# Fitting a nanobody to a bacterial Tox-SHH domain-containing protein

A glutamate projects from a helix of the target, a bacterial Tox-SHH domain-containing protein, with arginines close by. The binder, a nanobody, sits over this patch and the adjoining loop.

Target sequence: MRKGEINYVHFNKTHKDSLPKPKGDGPNGGRLQSHHGLQQEWVKNNFSQYGYDSKLAPTITVETGKGLPHTIITNAQTARRNERVASGVGKWSTTLQEEMQFMVGDLTKAGFSRDTTSQVLEQQYKMLDKLGVKYERIDY

Starting binder sequence: QVQLQESGGGLVQAGGSLRLSCAASGNISNILSRGWYRQAPGKEREFVAGIFSKRINYADSVKGRFTISRDNAKNTVYLQMNSLKPEDTAVYYCAAFDPIDAKRYWGQGTQVTVSS

Predicted starting complex, target first:
Amino acid sequence: MRKGEINYVHFNKTHKDSLPKPKGDGPNGGRLQSHHGLQQEWVKNNFSQYGYDSKLAPTITVETGKGLPHTIITNAQTARRNERVASGVGKWSTTLQEEMQFMVGDLTKAGFSRDTTSQVLEQQYKMLDKLGVKYERIDY
Amino acid sequence: QVQLQESGGGLVQAGGSLRLSCAASGNISNILSRGWYRQAPGKEREFVAGIFSKRINYADSVKGRFTISRDNAKNTVYLQMNSLKPEDTAVYYCAAFDPIDAKRYWGQGTQVTVSS
Repeated sequence: MRKGEINYVHFNKTHKDSLPKPKGDGPNGGRLQSHHGLQQEWVKNNFSQYGYDSKLAPTITVETGKGLPHTIITNAQTARRNERVASGVGKWSTTLQEEMQFMVGDLTKAGFSRDTTSQVLEQQYKMLDKLGVKYERIDY
Repeated sequence: QVQLQESGGGLVQAGGSLRLSCAASGNISNILSRGWYRQAPGKEREFVAGIFSKRINYADSVKGRFTISRDNAKNTVYLQMNSLKPEDTAVYYCAAFDPIDAKRYWGQGTQVTVSS
């Protein structure tokens, strides 16, 4: 955990080398899991031409469980996807800029600091740069 | 919590027009989508029109006849219904989706009746 944060977070350069190993119990009674900043299925559906590999993408290790940060983020992602399906606008039809804004909102709701949220965004910017994807930085 | 209030329903002859309004209040800063559904007697509630973020979608049965729009200053969404048909008769509900709550909120509905 970073100094002054109450939520567990560890920044991984890649998913395949995520830490800790083996993953175990979190400090709040949940389990530690690796989370991609940009949702994997969204990236697969929107970046197929860029050679995306989820195993090489950056992740954060965060805690999953009832009321815990990863579960809060995952529930929000699922609810937005389900609303897109119900409204007929396409399951993965969001833009990159929308997805980065949702990421900020999800992390905020999950209780992460502004500093942590900024670092998650920087992980995504670095990945996007490597893939050659154009984006605008998020102002929040 | 989000509160939604529909208005503008009524009785209209086939071929006529109505404009529905849906004013939103409460914790609305996070609302991601706004839309209209309708429920005819004995049928399931069905999607009519919606704005998800900046995208608009319509049910096939209303395309070209209905237009959804929004006034962000008034926190109000409109459904302009033109060329109304008897099969458009239903209670129309507005809806708003808050991704933070993971919840779709509903108004109480407004009756639209289209006579032959």

All structures and outcomes here are computed predictions, not measurements. Residues are numbered sequentially along each chain, not by an antibody scheme.

The glutamate is target E83, which initially meets binder S33, F52, F97 and R104. Each trial alters the parent sequence, meaning the best design so far.

## Trial 1: F52D and N57Y

In CDR2, binder F52 rests on target E83, R84 and V89, while binder N57 hydrogen-bonds to the backbone of target S87 and touches G88. What do F52D and N57Y do to predicted affinity?

Result: They lower it, and the parent sequence stays. The variant cannot be placed reliably. Losing a ring and putting an acid near target E83 may hurt, but neither change is tested alone.

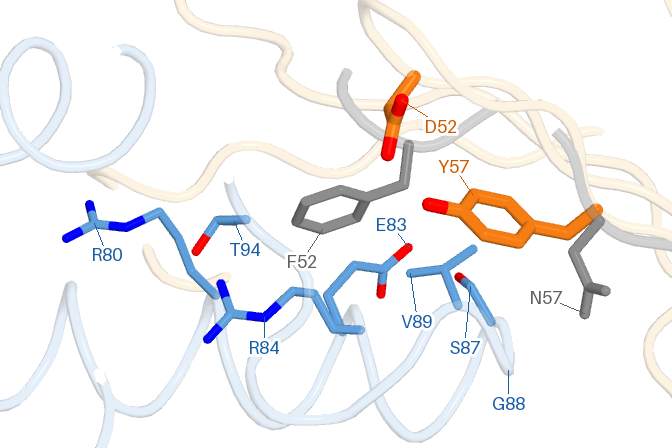
F52D and N57Y, laid onto the parent's pose near target E83, R84, S87 and V89, with old side chains gray, new ones orange and target residues blue. These views use one predicted model apiece and draw its polar contacts as dashes; the text counts only contacts that most of the models share.

## Trial 2: I100E

Binder I100, in CDR3, lies against target K109. If we make I100E, do we lose predicted affinity?

Result: No, we gain it, and I100E is carried forward. E100 keeps the contact and adds a backbone hydrogen bond to target K109. An acid probably suits the lysine's surroundings, although no salt bridge appears.

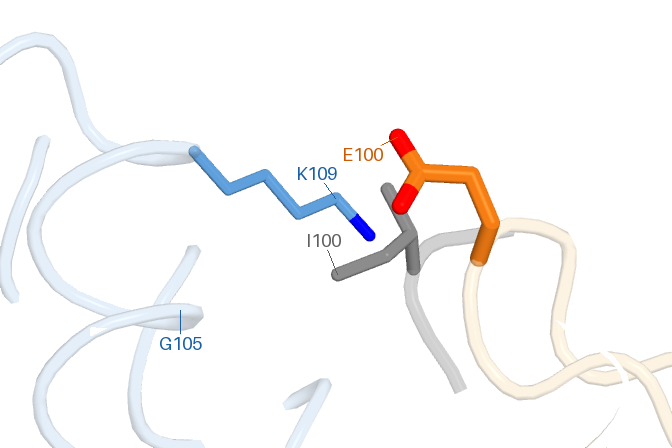
I100E beside target G105 and K109.

## Trial 3: L32V

Binder L32, in CDR1, leans on target R80 and F102. Would swapping the parent sequence for the L32V variant improve predicted binding?

Result: No, it is a setback, and L32 stays. The variant's pose is uncertain, but the shorter valine may fail to reach the surface that leucine covers.

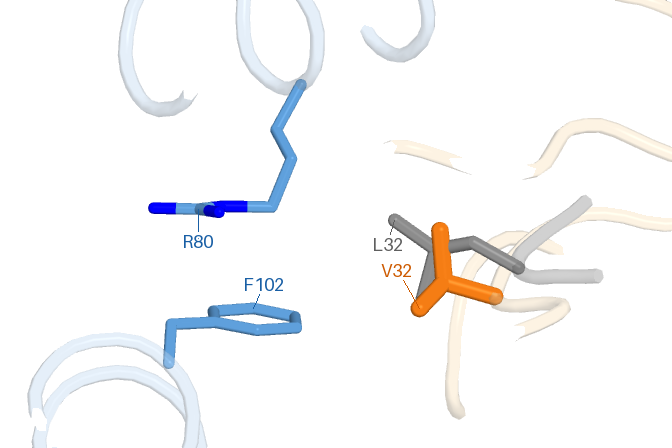
L32V beside target R80 and F102.

## Trial 4: R55Y and N57S

Binder R55, in CDR2, forms a salt bridge with target E98, hydrogen-bonds to S93 and touches T94. Binder N57 hydrogen-bonds to the target backbone at S87 and G88. How do R55Y and N57S affect modelled binding?

Result: Very unfavourably, and both are dropped. No dependable pose emerges. Losing polar contacts along the target loop is a plausible cause, with each change's share unknown.

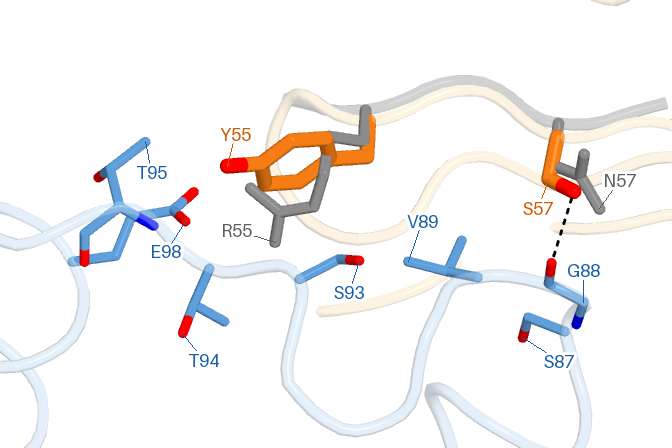
R55Y and N57S near target S87, G88, S93 and E98.

## Trial 5: L32I and F52W

Binder L32 touches target R80 and F102, and binder F52 covers target E83, R84 and V89. What do L32I and F52W do to predicted affinity?

Result: They leave it about the same, and the parent sequence stays. W52 additionally reaches target T94 and F102, but I32 makes no consistent contact, and binder R55 loses its hydrogen bond to target S93. Gains and losses may cancel.

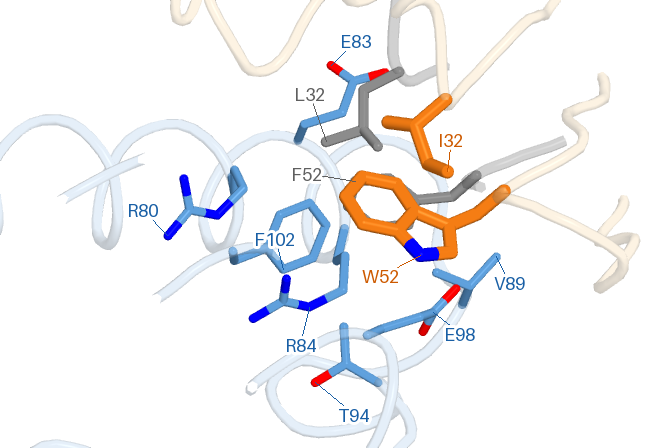
L32I and F52W near target R80, R84, V89, T94 and F102.

## Trial 6: R55K

Binder R55 pairs with target E98 and contacts S93 and T94. If we make R55K, do we lose predicted affinity?

Result: No, it is roughly kept, though R55 stays. K55 lies against target V89 and S93 and hydrogen-bonds to the S93 backbone. These loop contacts may make up for the missing salt bridge.

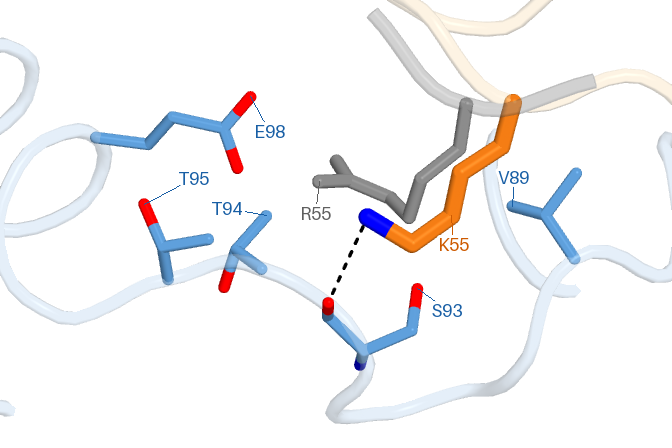
R55K near target V89, S93 and E98.

## Trial 7: N57G and E100Y

Binder N57 contacts the target from S87 to V89, and binder E100 meets target K109. Would adopting N57G and E100Y improve predicted binding?

Result: Yes, it is an improvement, and both join the parent sequence. G57 only grazes the target. Y100 lies against target A76, D106 and K109, hydrogen-bonding to D106 and to the backbone of G105 and D106. That broader contact may explain the gain, but the glycine could also contribute.

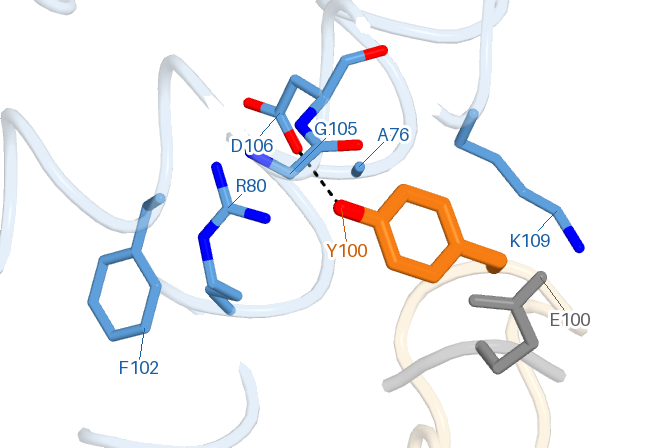
E100Y among target A76, G105, D106 and K109.

## Trial 8: Y100S

Binder Y100 spans target A76, G105, D106 and K109. How does Y100S affect modelled binding?

Result: Unfavourably, so Y100 stays. S100 makes only a backbone hydrogen bond to target K109, and a new bond from binder S33 to target S87 does not compensate. Serine is probably too small to cover this patch.

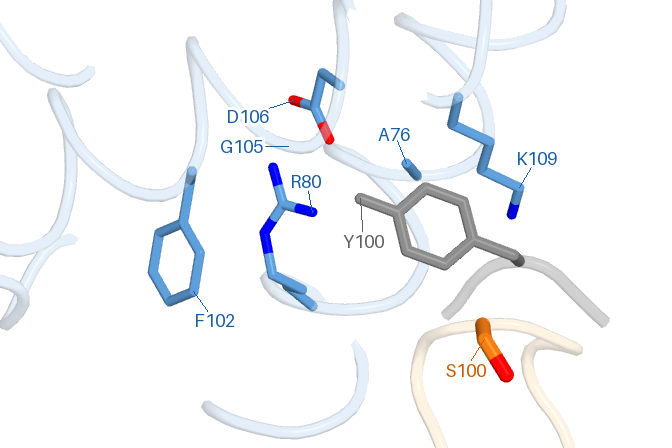
Y100S near target A76, D106 and K109.

## Trial 9: S53K and P99I

Binder S53, in CDR2, now just brushes target E98, while binder P99, in CDR3, rests on target R80. What do S53K and P99I do to predicted affinity?

Result: They lower it sharply, and neither is kept. Larger side chains might crowd the interface or reshape a loop, but without a reliable pose the cause remains open.

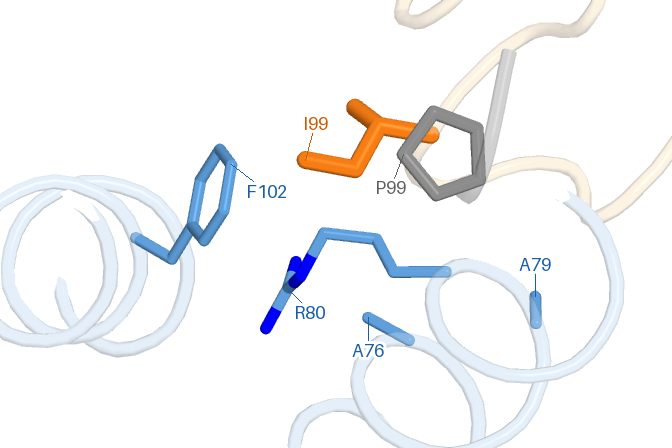
P99I, laid onto the parent's pose near target A79, R80 and F102.

## Trial 10: P99R

Binder P99 still sits against target R80. If we make P99R, do we lose predicted affinity?

Result: Yes, it falls, and the parent sequence stays. R99 only skims target F102 and K109. Binder Y100 loses its contact with target A76 and its hydrogen bonds to D106, while gaining a backbone bond to K109. Repulsion from target R80 is a likely reason.

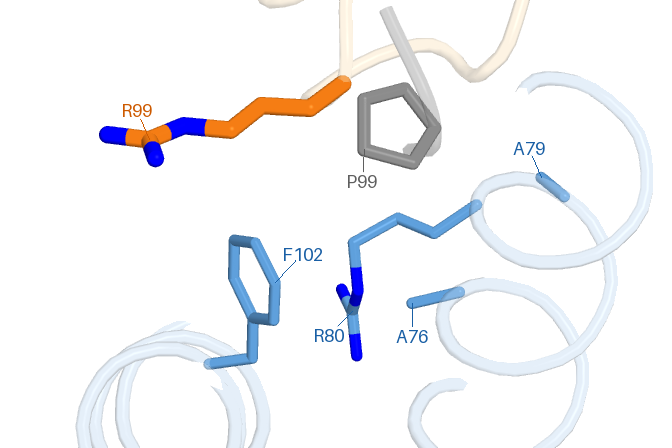
P99R near target A76, R80 and F102.

## Trial 11: P99D

Binder P99 touches target R80 with an uncharged ring. Would swapping the parent sequence for the P99D variant improve predicted binding?

Result: Yes, and P99D is carried forward. D99 keeps the contact with target R80 and adds a salt bridge to it. Binder Y100 loses and gains the same contacts as with P99R, so charge at position 99 probably explains the opposite outcomes.

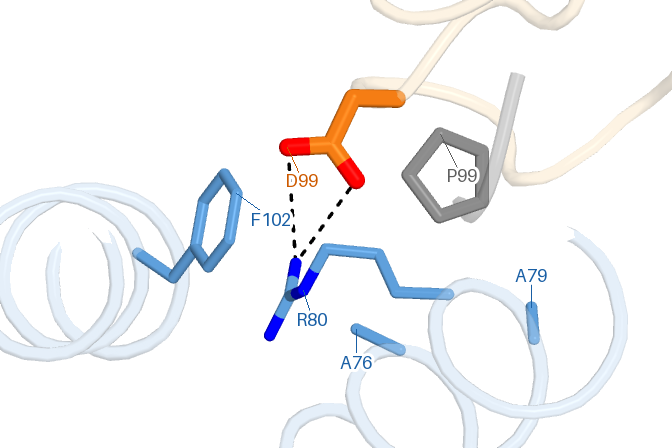
P99D near target A76, A79 and R80.

## Trial 12: F52Y

Binder F52 now lies across target R80, E83, R84 and V89. How does F52Y affect modelled binding?

Result: The effect is about neutral, and the parent sequence stays. Y52 gains a hydrogen bond to target R84 and still covers E83, R84 and V89, but leaves R80. This looks like an even trade.

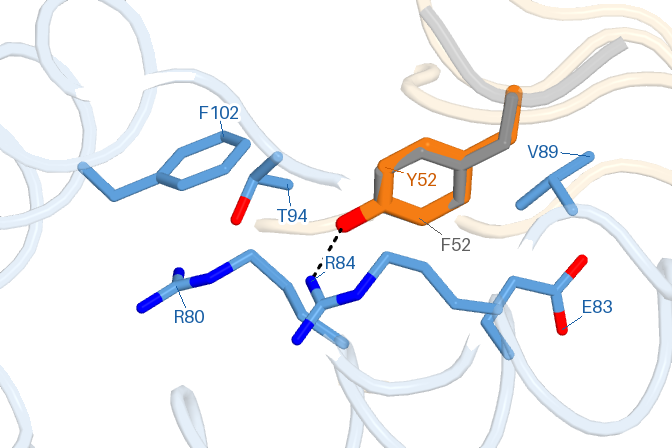
F52Y among target R80, E83, R84 and V89.

## Trial 13: S33E and F52D

Binder S33, in CDR1, hydrogen-bonds to target E83, which binder F52 also touches. What do S33E and F52D do to predicted affinity?

Result: They lower it greatly, and both are dropped. The variant has no trustworthy pose. Both new acids could repel target E83, and the ring is lost too, so the effects cannot be separated.

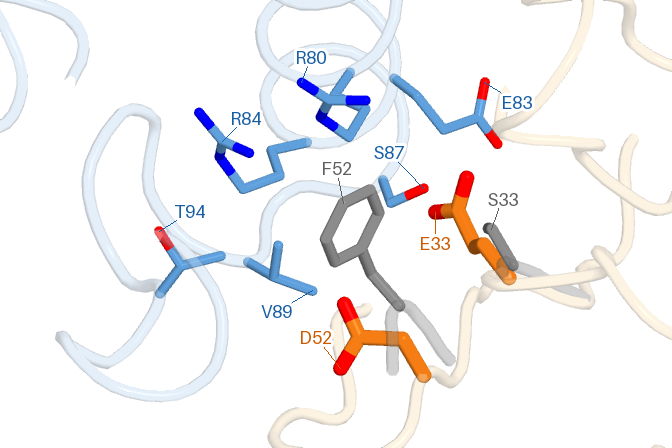
S33E and F52D, laid onto the parent's pose near target E83, R84, S87 and V89.

## Trial 14: F52Y and A102E

Binder F52 covers target R80, E83, R84 and V89, while binder A102, in CDR3, scarcely reaches target A79 and K109. If we make F52Y and A102E, do we lose predicted affinity?

Result: No, we gain it, and both are carried forward. Y52 again hydrogen-bonds to target R84. E102 lies along target N75, A76 and A79, hydrogen-bonds to the A76 backbone and forms a salt bridge with K109. Since F52Y alone is neutral on this parent sequence, A102E probably supplies the gain through its reach and charge.

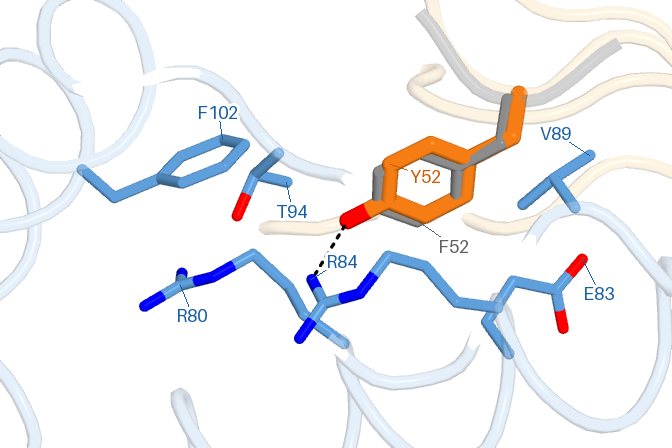
F52Y beside target E83, R84 and V89.

## Trial 15: Y52R

Binder Y52 rests on target E83, R84 and V89 and hydrogen-bonds to R84. Would adopting Y52R improve predicted binding?

Result: No, it is a large setback, and Y52 stays. R52 forms a salt bridge with target E98 but sits near the like charge of R84. Binder D99 and Y100 gain contacts, yet binder L32 leaves target R80 and F102, and binder S33 loses its hydrogen bond to target E83. Repulsion and the loosened CDR1 probably outweigh the gains.

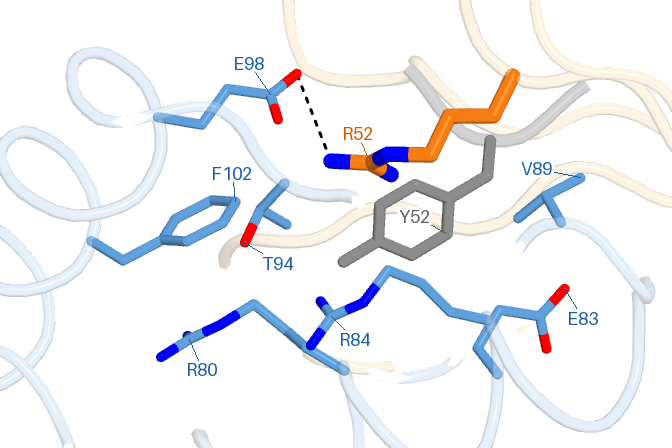
Y52R near target E83, R84, V89 and E98.

## Trial 16: F97M and R104W

In CDR3, binder F97 lies on target A79, R80 and E83, and binder R104 forms a salt bridge with target E83. How do F97M and R104W affect modelled binding?

Result: It suffers badly, and neither is kept. The pose is unresolved. Losing the flat ring against the helix, the charge pair, or both could be responsible.

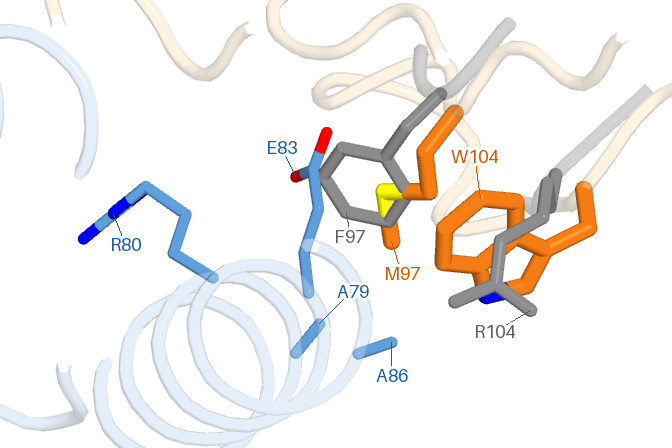
F97M and R104W near target A79, R80, E83 and A86.

## Trial 17: R104E

Binder R104 pairs with target E83. What does R104E do to predicted affinity?

Result: It lowers it steeply, and R104 stays. No reliable pose is found, but reversing the charge probably turns attraction to target E83 into repulsion.

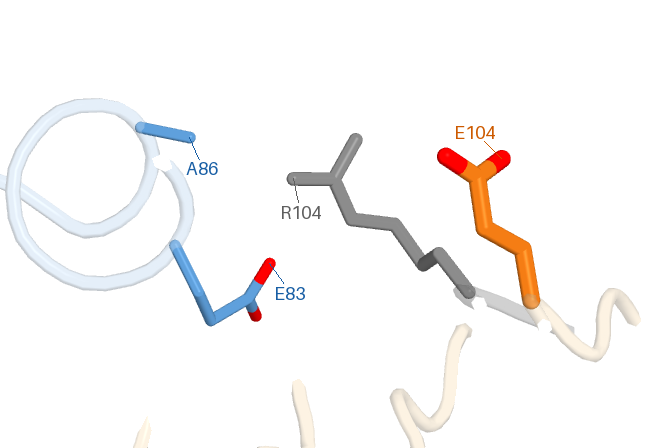
R104E, laid onto the parent's pose near target E83 and A86.

## The final design and what the target favours

The best design carries F52Y, N57G, P99D, I100Y and A102E. It is predicted to bind far better than the start, and its interface is modelled with confidence.

Final binder sequence: QVQLQESGGGLVQAGGSLRLSCAASGNISNILSRGWYRQAPGKEREFVAGIYSKRIGYADSVKGRFTISRDNAKNTVYLQMNSLKPEDTAVYYCAAFDDYDEKRYWGQGTQVTVSS

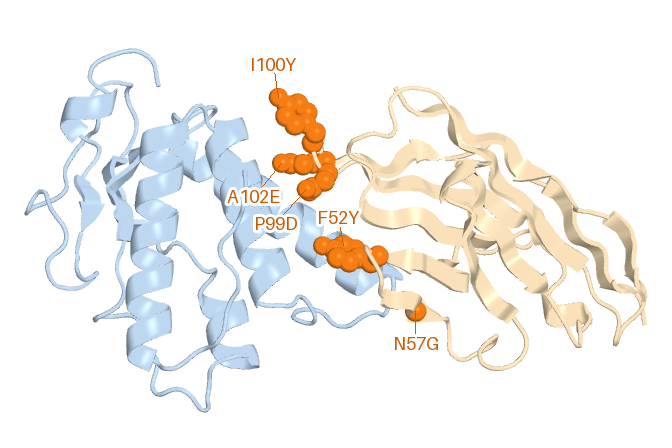
The final complex, with the target pale blue, the binder pale orange and side chains that differ from the start as orange spheres.

The predictions favour charges matched to their neighbours on the target's helices: binder R104 opposite target E83, binder D99 opposite target R80, and binder E102 opposite target K109. They also favour an aromatic ring at binder position 52, where phenylalanine and tyrosine perform alike, tyrosine over serine at 100, and leucine over valine at 32.

Binder S33 and F97 sit against target E83 in the final model, though neither is changed alone. Toward the target loop, binder position 55 accepts arginine or lysine, and 57 can be glycine, at least alongside Y100.

The predictions disfavour like charges at close range: arginine at binder position 52 or 99, glutamate at 104 and, judging only from paired changes, acids at 33 and 52. A new salt bridge looks most useful where it adds no repulsion and leaves the contacts around target R80 and E83 intact.